Engineer: The target is a DUF4267 domain-containing protein from an Actinomycetes bacterium, possibly just one domain of it. Our binder is a nanobody.

Target: MEDRELATLLGWTRIGVGAAFVMAPAKTSKLWMGENVDSVFTRMAGRTLGARDLALGVGLLTAIRRDSPARGWLEAGVLADSVDTFSATVGLRRLPKIRSLLFIAAGAGSVVAGRRLTGSGDLA

Starting nanobody: EVQLVESGGGLVQAGESLRLSCAASGSDIKYYTAGWYRQPPGKQREGVAAIHKNGRIGYAESVKGRFAISKANAKNTVYLQMNSLRPEDTAVYYCKVRDDDTPYWGQGTQVTVSS

Structure prediction before any mutation:
Amino acid sequence: MEDRELATLLGWTRIGVGAAFVMAPAKTSKLWMGENVDSVFTRMAGRTLGARDLALGVGLLTAIRRDSPARGWLEAGVLADSVDTFSATVGLRRLPKIRSLLFIAAGAGSVVAGRRLTGSGDLA
Amino acid sequence: EVQLVESGGGLVQAGESLRLSCAASGSDIKYYTAGWYRQPPGKQREGVAAIHKNGRIGYAESVKGRFAISKANAKNTVYLQMNSLRPEDTAVYYCKVRDDDTPYWGQGTQVTVSS
């Protein structure tokens, strides 16, 4: 998969994940954590997390379509994914093991893809 | 349909220079974003340099300061000047052009840098 195609996929993935958290924060959080933790805190945290991913995804796709530098959006995405992966790893003992390992693997994959893309001359 | 032919690859020693050329036919490349990708042995293809339609030039951090991309619209040709070559620059180098989302690729030219 070439750099531009991969970056486009990453952008749409962030939009999809972000939209799920904004529109259904408790349900989306349950998919990740395995337990129903519906509360005011969960809904607020889910919506703000979703907004983060939406902004990163929209920013990345806009940069790609306008032939603007995408590197800043990719670096911000790597930071966000790294923190998410770290948080899931630290919380692994207190979270559902299988779901957490799957999310850690997906997060690590996103970090690797994002770091590859931040180095791309095509997207700079 | 755009057709691309790369040339200028070869075997060189570390520290030497090479100039890659990419001759385009079938369309005028001034209306395209043009660039170079490379695929090192056993690794995925990565973007090296691009000249965007708006004239903006981008480089991979690993080659910034050593490589220079240029475009000669009159010759319908894209160039990659590669200076201070290192063994890690060894790869098959591909020319790429795109108008929007439709990419066109060359066949690739091998660049090998020995230490």

Where is the site?

Analyst: It spans the target's Glu2 to Glu5, Asp67 to Arg71, and the C-terminal stretch from Arg116 to Ala124. Numbering runs sequentially along each chain, not by an antibody scheme. All structures and binding changes here are computed predictions, not observations.

Engineer: What about serine in place of Ala50 and asparagine in place of His52, in the nanobody's CDR2?

Analyst: The pair is predicted to weaken binding. His52 packs against the target's Asp67, while Ala50 grazes its Gly121 and Asp122. The variant has no reliable pose, so its contacts are unknown.

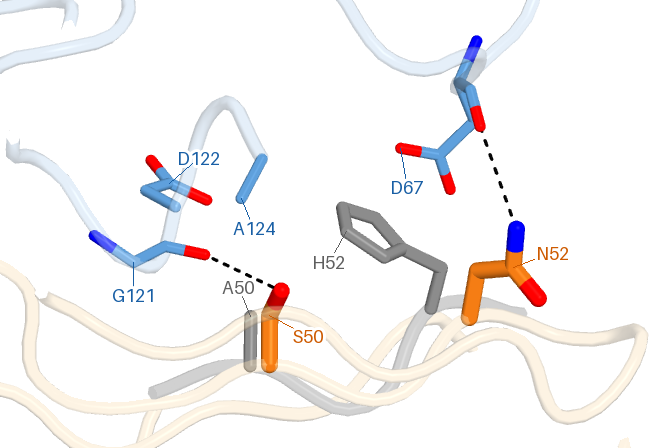
Asparagine at 52 and serine at 50 near Asp67, Gly121 and Asp122, with old side chains gray, new ones orange and target residues blue. Dashes in these pictures mark polar contacts in a single prediction; the description keeps to bonds found in a majority of the models.

Engineer: Serine in place of Arg56, leucine in place of Tyr59 and, in CDR3, serine in place of Asp100?

Analyst: The predicted effect is negative, with the pose uncertain. Arg56 hydrogen-bonds to the target's backbone at Asp67, Ser68 and Ala124, a span serine probably cannot cover. The other two positions touch only lightly, but their effects cannot be separated.

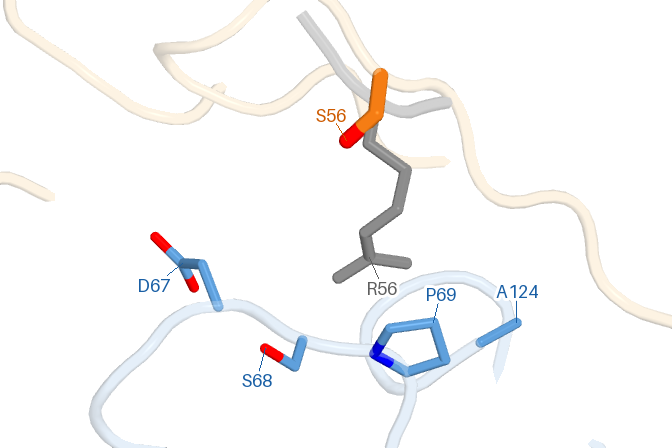
Serine at 56, overlaid on the earlier pose near Asp67, Ser68, Pro69 and Ala124.

Engineer: Valine in place of Arg98, in CDR3?

Analyst: That is predicted to be damaging. Arg98 forms salt bridges with the target's Asp67 and Asp122 and packs against its Arg4, despite their like charges. No clear pose emerges, but uncharged valine cannot form those bridges.

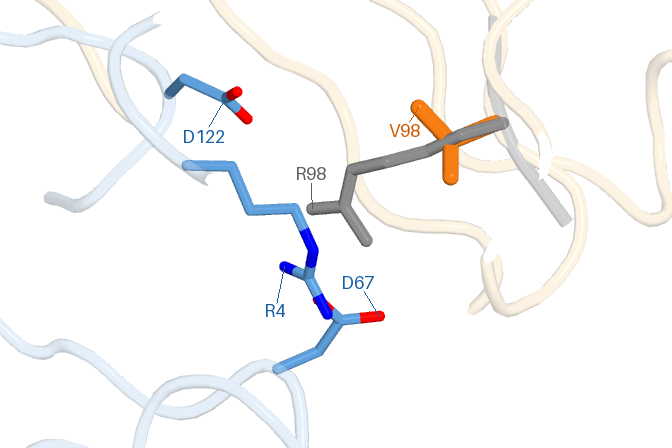
Valine at 98, overlaid on the earlier pose near Arg4, Asp67 and Asp122.

Engineer: Glutamine in place of Lys53, aspartate in place of Asn54 and arginine in place of Tyr59?

Analyst: This design is predicted to bind worse, and its placement is unclear. All three original residues only skim the target. Making positions 53 and 54 more negative beside its Asp67 may contribute.

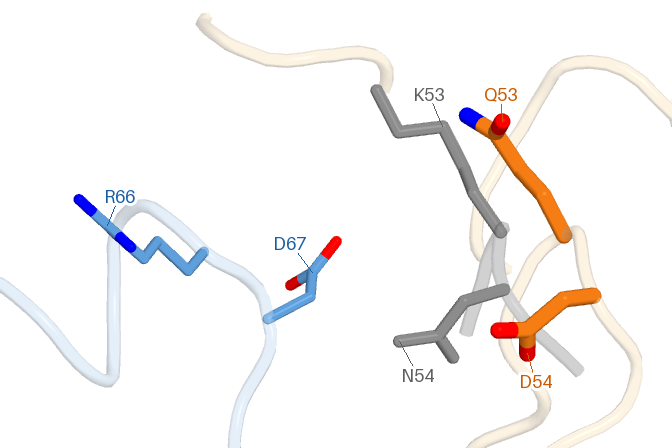
Glutamine at 53 and aspartate at 54, overlaid on the earlier pose near Arg66 and Asp67.

Engineer: Arginine in place of both Asn54 and Lys96?

Analyst: The predicted effect is neutral, so the start remains the working design. Arg96, in CDR3, keeps lysine's salt bridges to the target's Glu2 and Asp122. Arg54 finds no lasting contact, and Arg98 loses its bridge to Asp67.

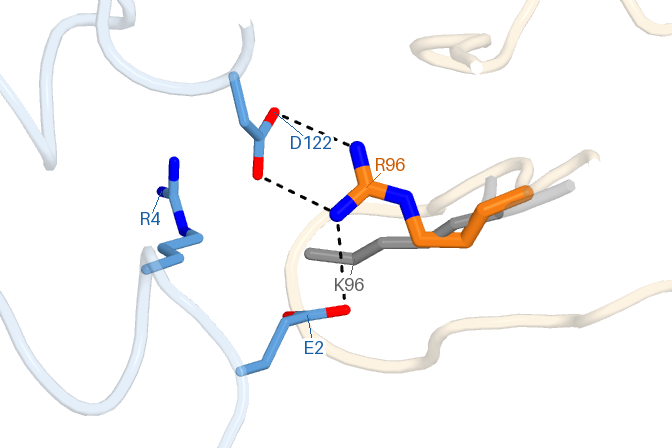
Arginine at 96 near Glu2, Arg4 and Asp122.

Engineer: Tyrosine in place of Gly58, in CDR2?

Analyst: It is computed to be unfavorable, without a dependable pose. Gly58 brushes the target's Gly121 and Ala124, perhaps leaving no room for a ring.

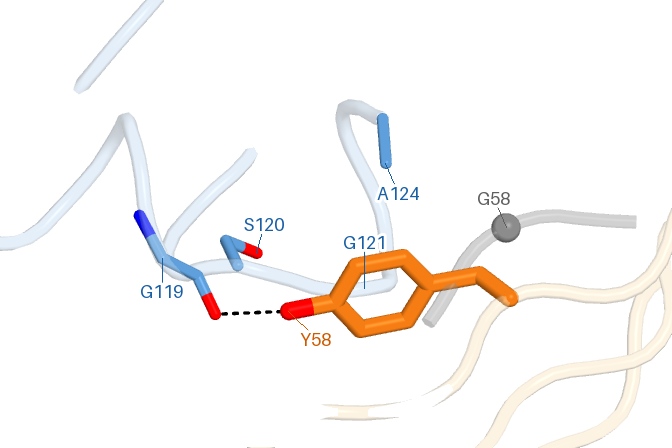
Tyrosine at 58 near Gly119, Ser120, Gly121 and Ala124.

Engineer: Asparagine in place of Ala50, glycine in place of Arg56 and tryptophan in place of Arg98?

Analyst: Together they are predicted to weaken binding. The pose is unresolved, but removing two well-connected arginines is a plausible cause.

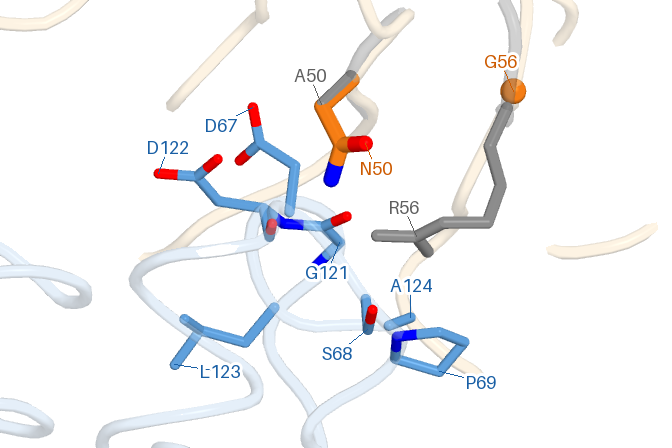
Glycine at 56 and asparagine at 50, overlaid on the earlier pose near Asp67, Pro69, Asp122 and Ala124.

Engineer: And glycine in place of Arg56 alone?

Analyst: That too is predicted to be damaging, with no settled pose. Glycine has no side chain to supply Arg56's hydrogen bonds or its packing against the target's Ser68 and Pro69.

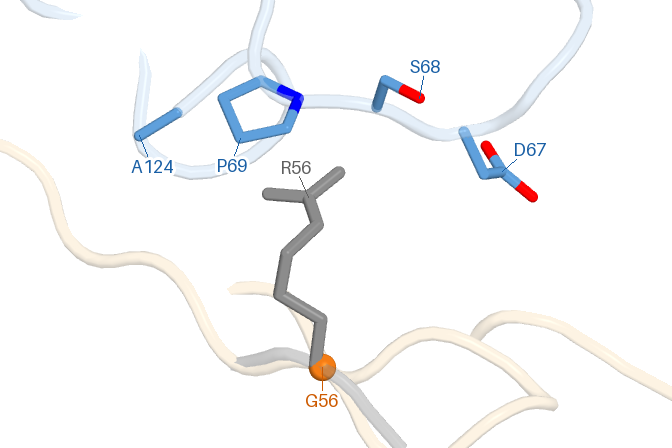
Glycine at 56, overlaid on the earlier pose near Asp67, Ser68, Pro69 and Ala124.

Engineer: Lysine in place of Arg56, with aspartate in place of Arg98?

Analyst: The predicted effect is negative and the pose doubtful. Lysine keeps the charge but lacks arginine's broad hydrogen-bonding tip, while Asp98 would face two target aspartates. Either could be responsible.

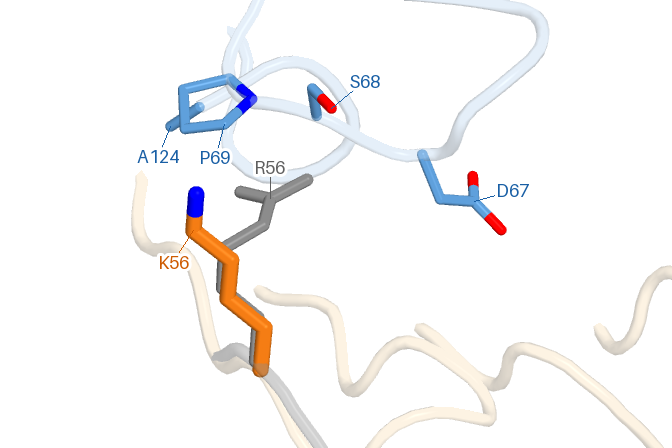
Lysine at 56, overlaid on the earlier pose near Asp67, Ser68, Pro69 and Ala124.

Engineer: Tyrosine in place of His52?

Analyst: It is predicted to bind worse, with no trustworthy pose. A larger, neutral ring may fit poorly where histidine rests on the target's Asp67.

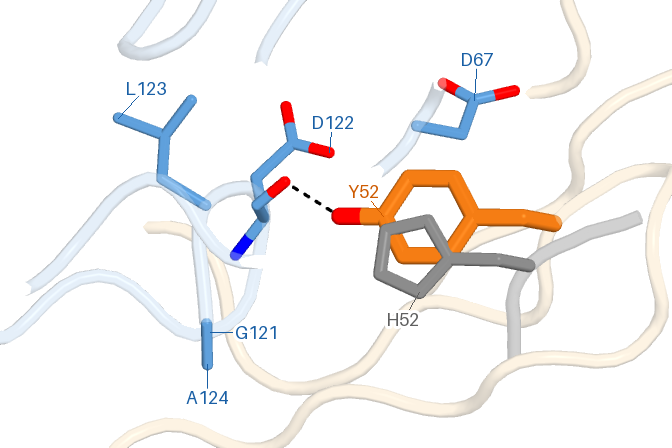
Tyrosine at 52 near Asp67 and Gly121 to Ala124.

Engineer: Leucine in place of Lys53, phenylalanine in place of Gly58 and lysine in place of Arg98?

Analyst: The combination is computed to be unfavorable, its placement uncertain. It again puts a ring at 58, so we cannot tell whether lysine could maintain Arg98's bridges.

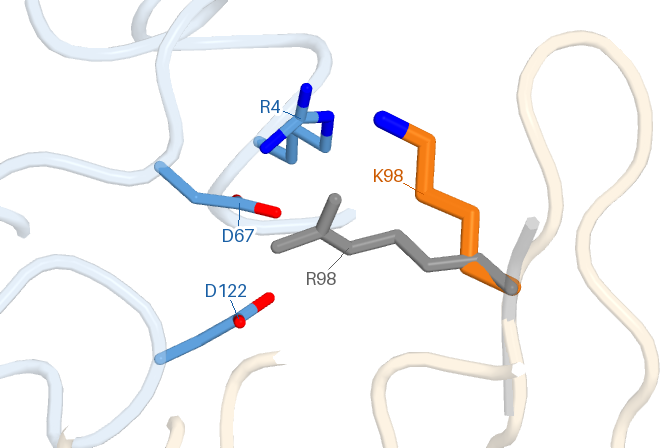
Lysine at 98, overlaid on the earlier pose near Arg4, Asp67 and Asp122.

Engineer: Tyrosine in place of Lys53?

Analyst: This swap is predicted to weaken binding, again without a firm pose. Lys53 only grazes the target's Asp67, but all three replacements remove its positive charge, which may help at a distance.

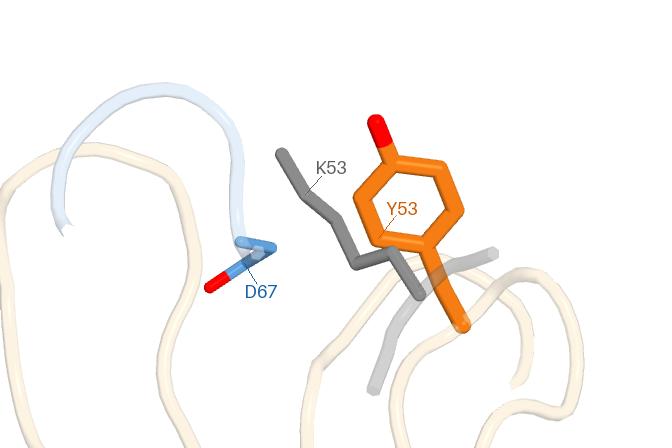
Tyrosine at 53, overlaid on the earlier pose near Asp67.

Engineer: Arginine in place of both His52 and Lys96?

Analyst: The pair is predicted to strengthen binding and becomes the working design. Arg52 still packs on the target's Asp67, adding a salt bridge to it and hydrogen bonds to the backbone of Asp122 and Ala124. That apparently outweighs approaching the target's positive Arg4 and losing Arg56's bond to Ser68. Arg96 keeps the same bridges, so Arg52 is the likelier cause, though it is not isolated.

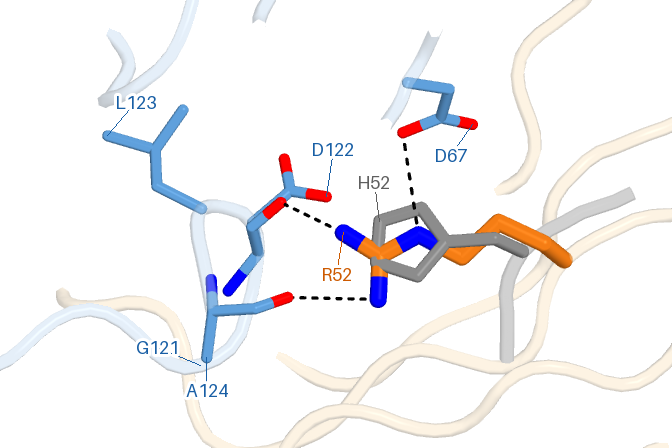
Arginine at 52 near Asp67 and Gly121 to Ala124.

Engineer: On that design, asparagine in place of Arg56?

Analyst: It is predicted to be damaging. The shorter Asn56 makes no stable contact, giving up the bonds to the target's Asp67 and Ala124 and the packing on Ser68 and Pro69. Arg52 gains a bond to Asp67's backbone and escapes Arg4, apparently too little compensation, while the nanobody's Tyr37 stops packing on Asp3.

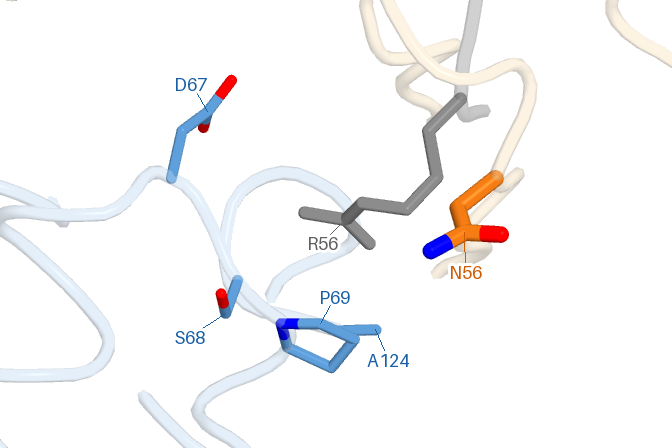
Asparagine at 56 near Asp67, Ser68, Pro69 and Ala124.

Engineer: Tyrosine in place of Pro103, in CDR3?

Analyst: The predicted effect is positive, and the swap joins the working design. Proline hardly reaches the target's Glu2, whereas tyrosine packs against it, probably covering more surface.

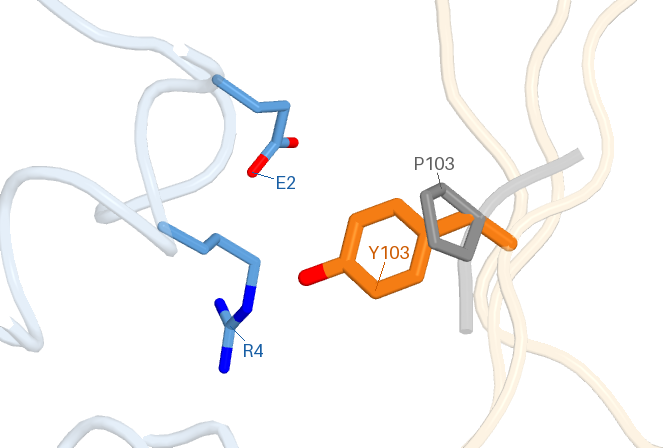
Tyrosine at 103 near Glu2 and Arg4.

Engineer: Glutamate in place of Lys30 and phenylalanine in place of Tyr32, in CDR1, plus lysine in place of Arg96?

Analyst: This design is predicted to bind better, and all three are kept. Neither CDR1 position holds a contact before or after, and Lys96 bridges the target's Glu2 and Asp122 as arginine does. Tyr103 now packs against and hydrogen-bonds to the target's Glu5, but the contacts don't reveal which swap is responsible.

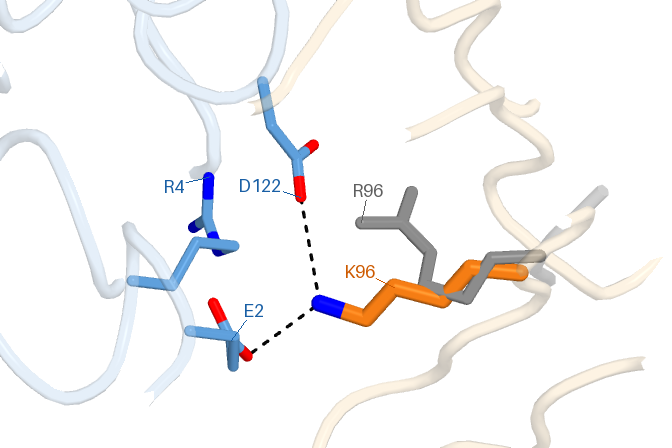
Lysine at 96 near Glu2, Arg4 and Asp122.

Engineer: Which design is best overall?

Analyst: That last one, which differs from the start by Glu30, Phe32, Arg52 and Tyr103. It is predicted to bind far better, with moderate confidence in the interface.

Final nanobody: EVQLVESGGGLVQAGESLRLSCAASGSDIEYFTAGWYRQPPGKQREGVAAIRKNGRIGYAESVKGRFAISKANAKNTVYLQMNSLRPEDTAVYYCKVRDDDTYYWGQGTQVTVSS

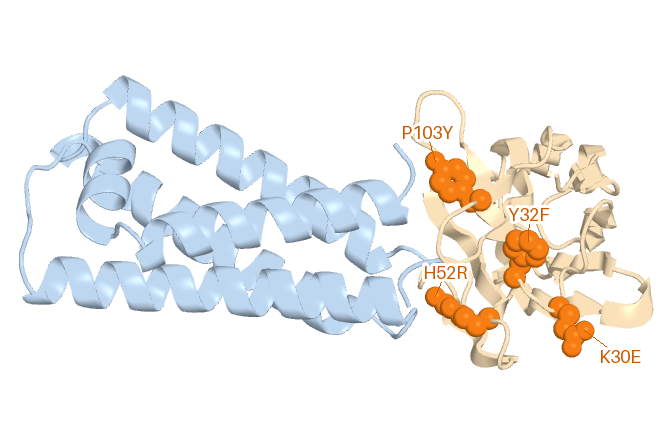
The final complex, with the target pale blue, the nanobody pale orange and side chains that differ from the start as orange spheres.

Engineer: So what does this target want from a binder?

Analyst: The predictions favor long, positive side chains facing its acidic residues and exposed backbone. That means arginine at 52 for Asp67, at 56 for the backbone of Asp67 and Ala124, and at 98 for Asp67 and Asp122. Either lysine or arginine at 96 bridges Glu2 and Asp122, and tyrosine suits 103, beside the target's N-terminus.

The nanobody's Thr33, Tyr37, Gln44 and Gly47 add hydrogen bonds, Glu61 pairs with the target's Arg71, and Trp105 packs on its Glu2, though none of these is varied. The predictions argue against shortening Arg56, removing the charge at 53 or 98, and placing tyrosine at 52 or a bulky ring at 58.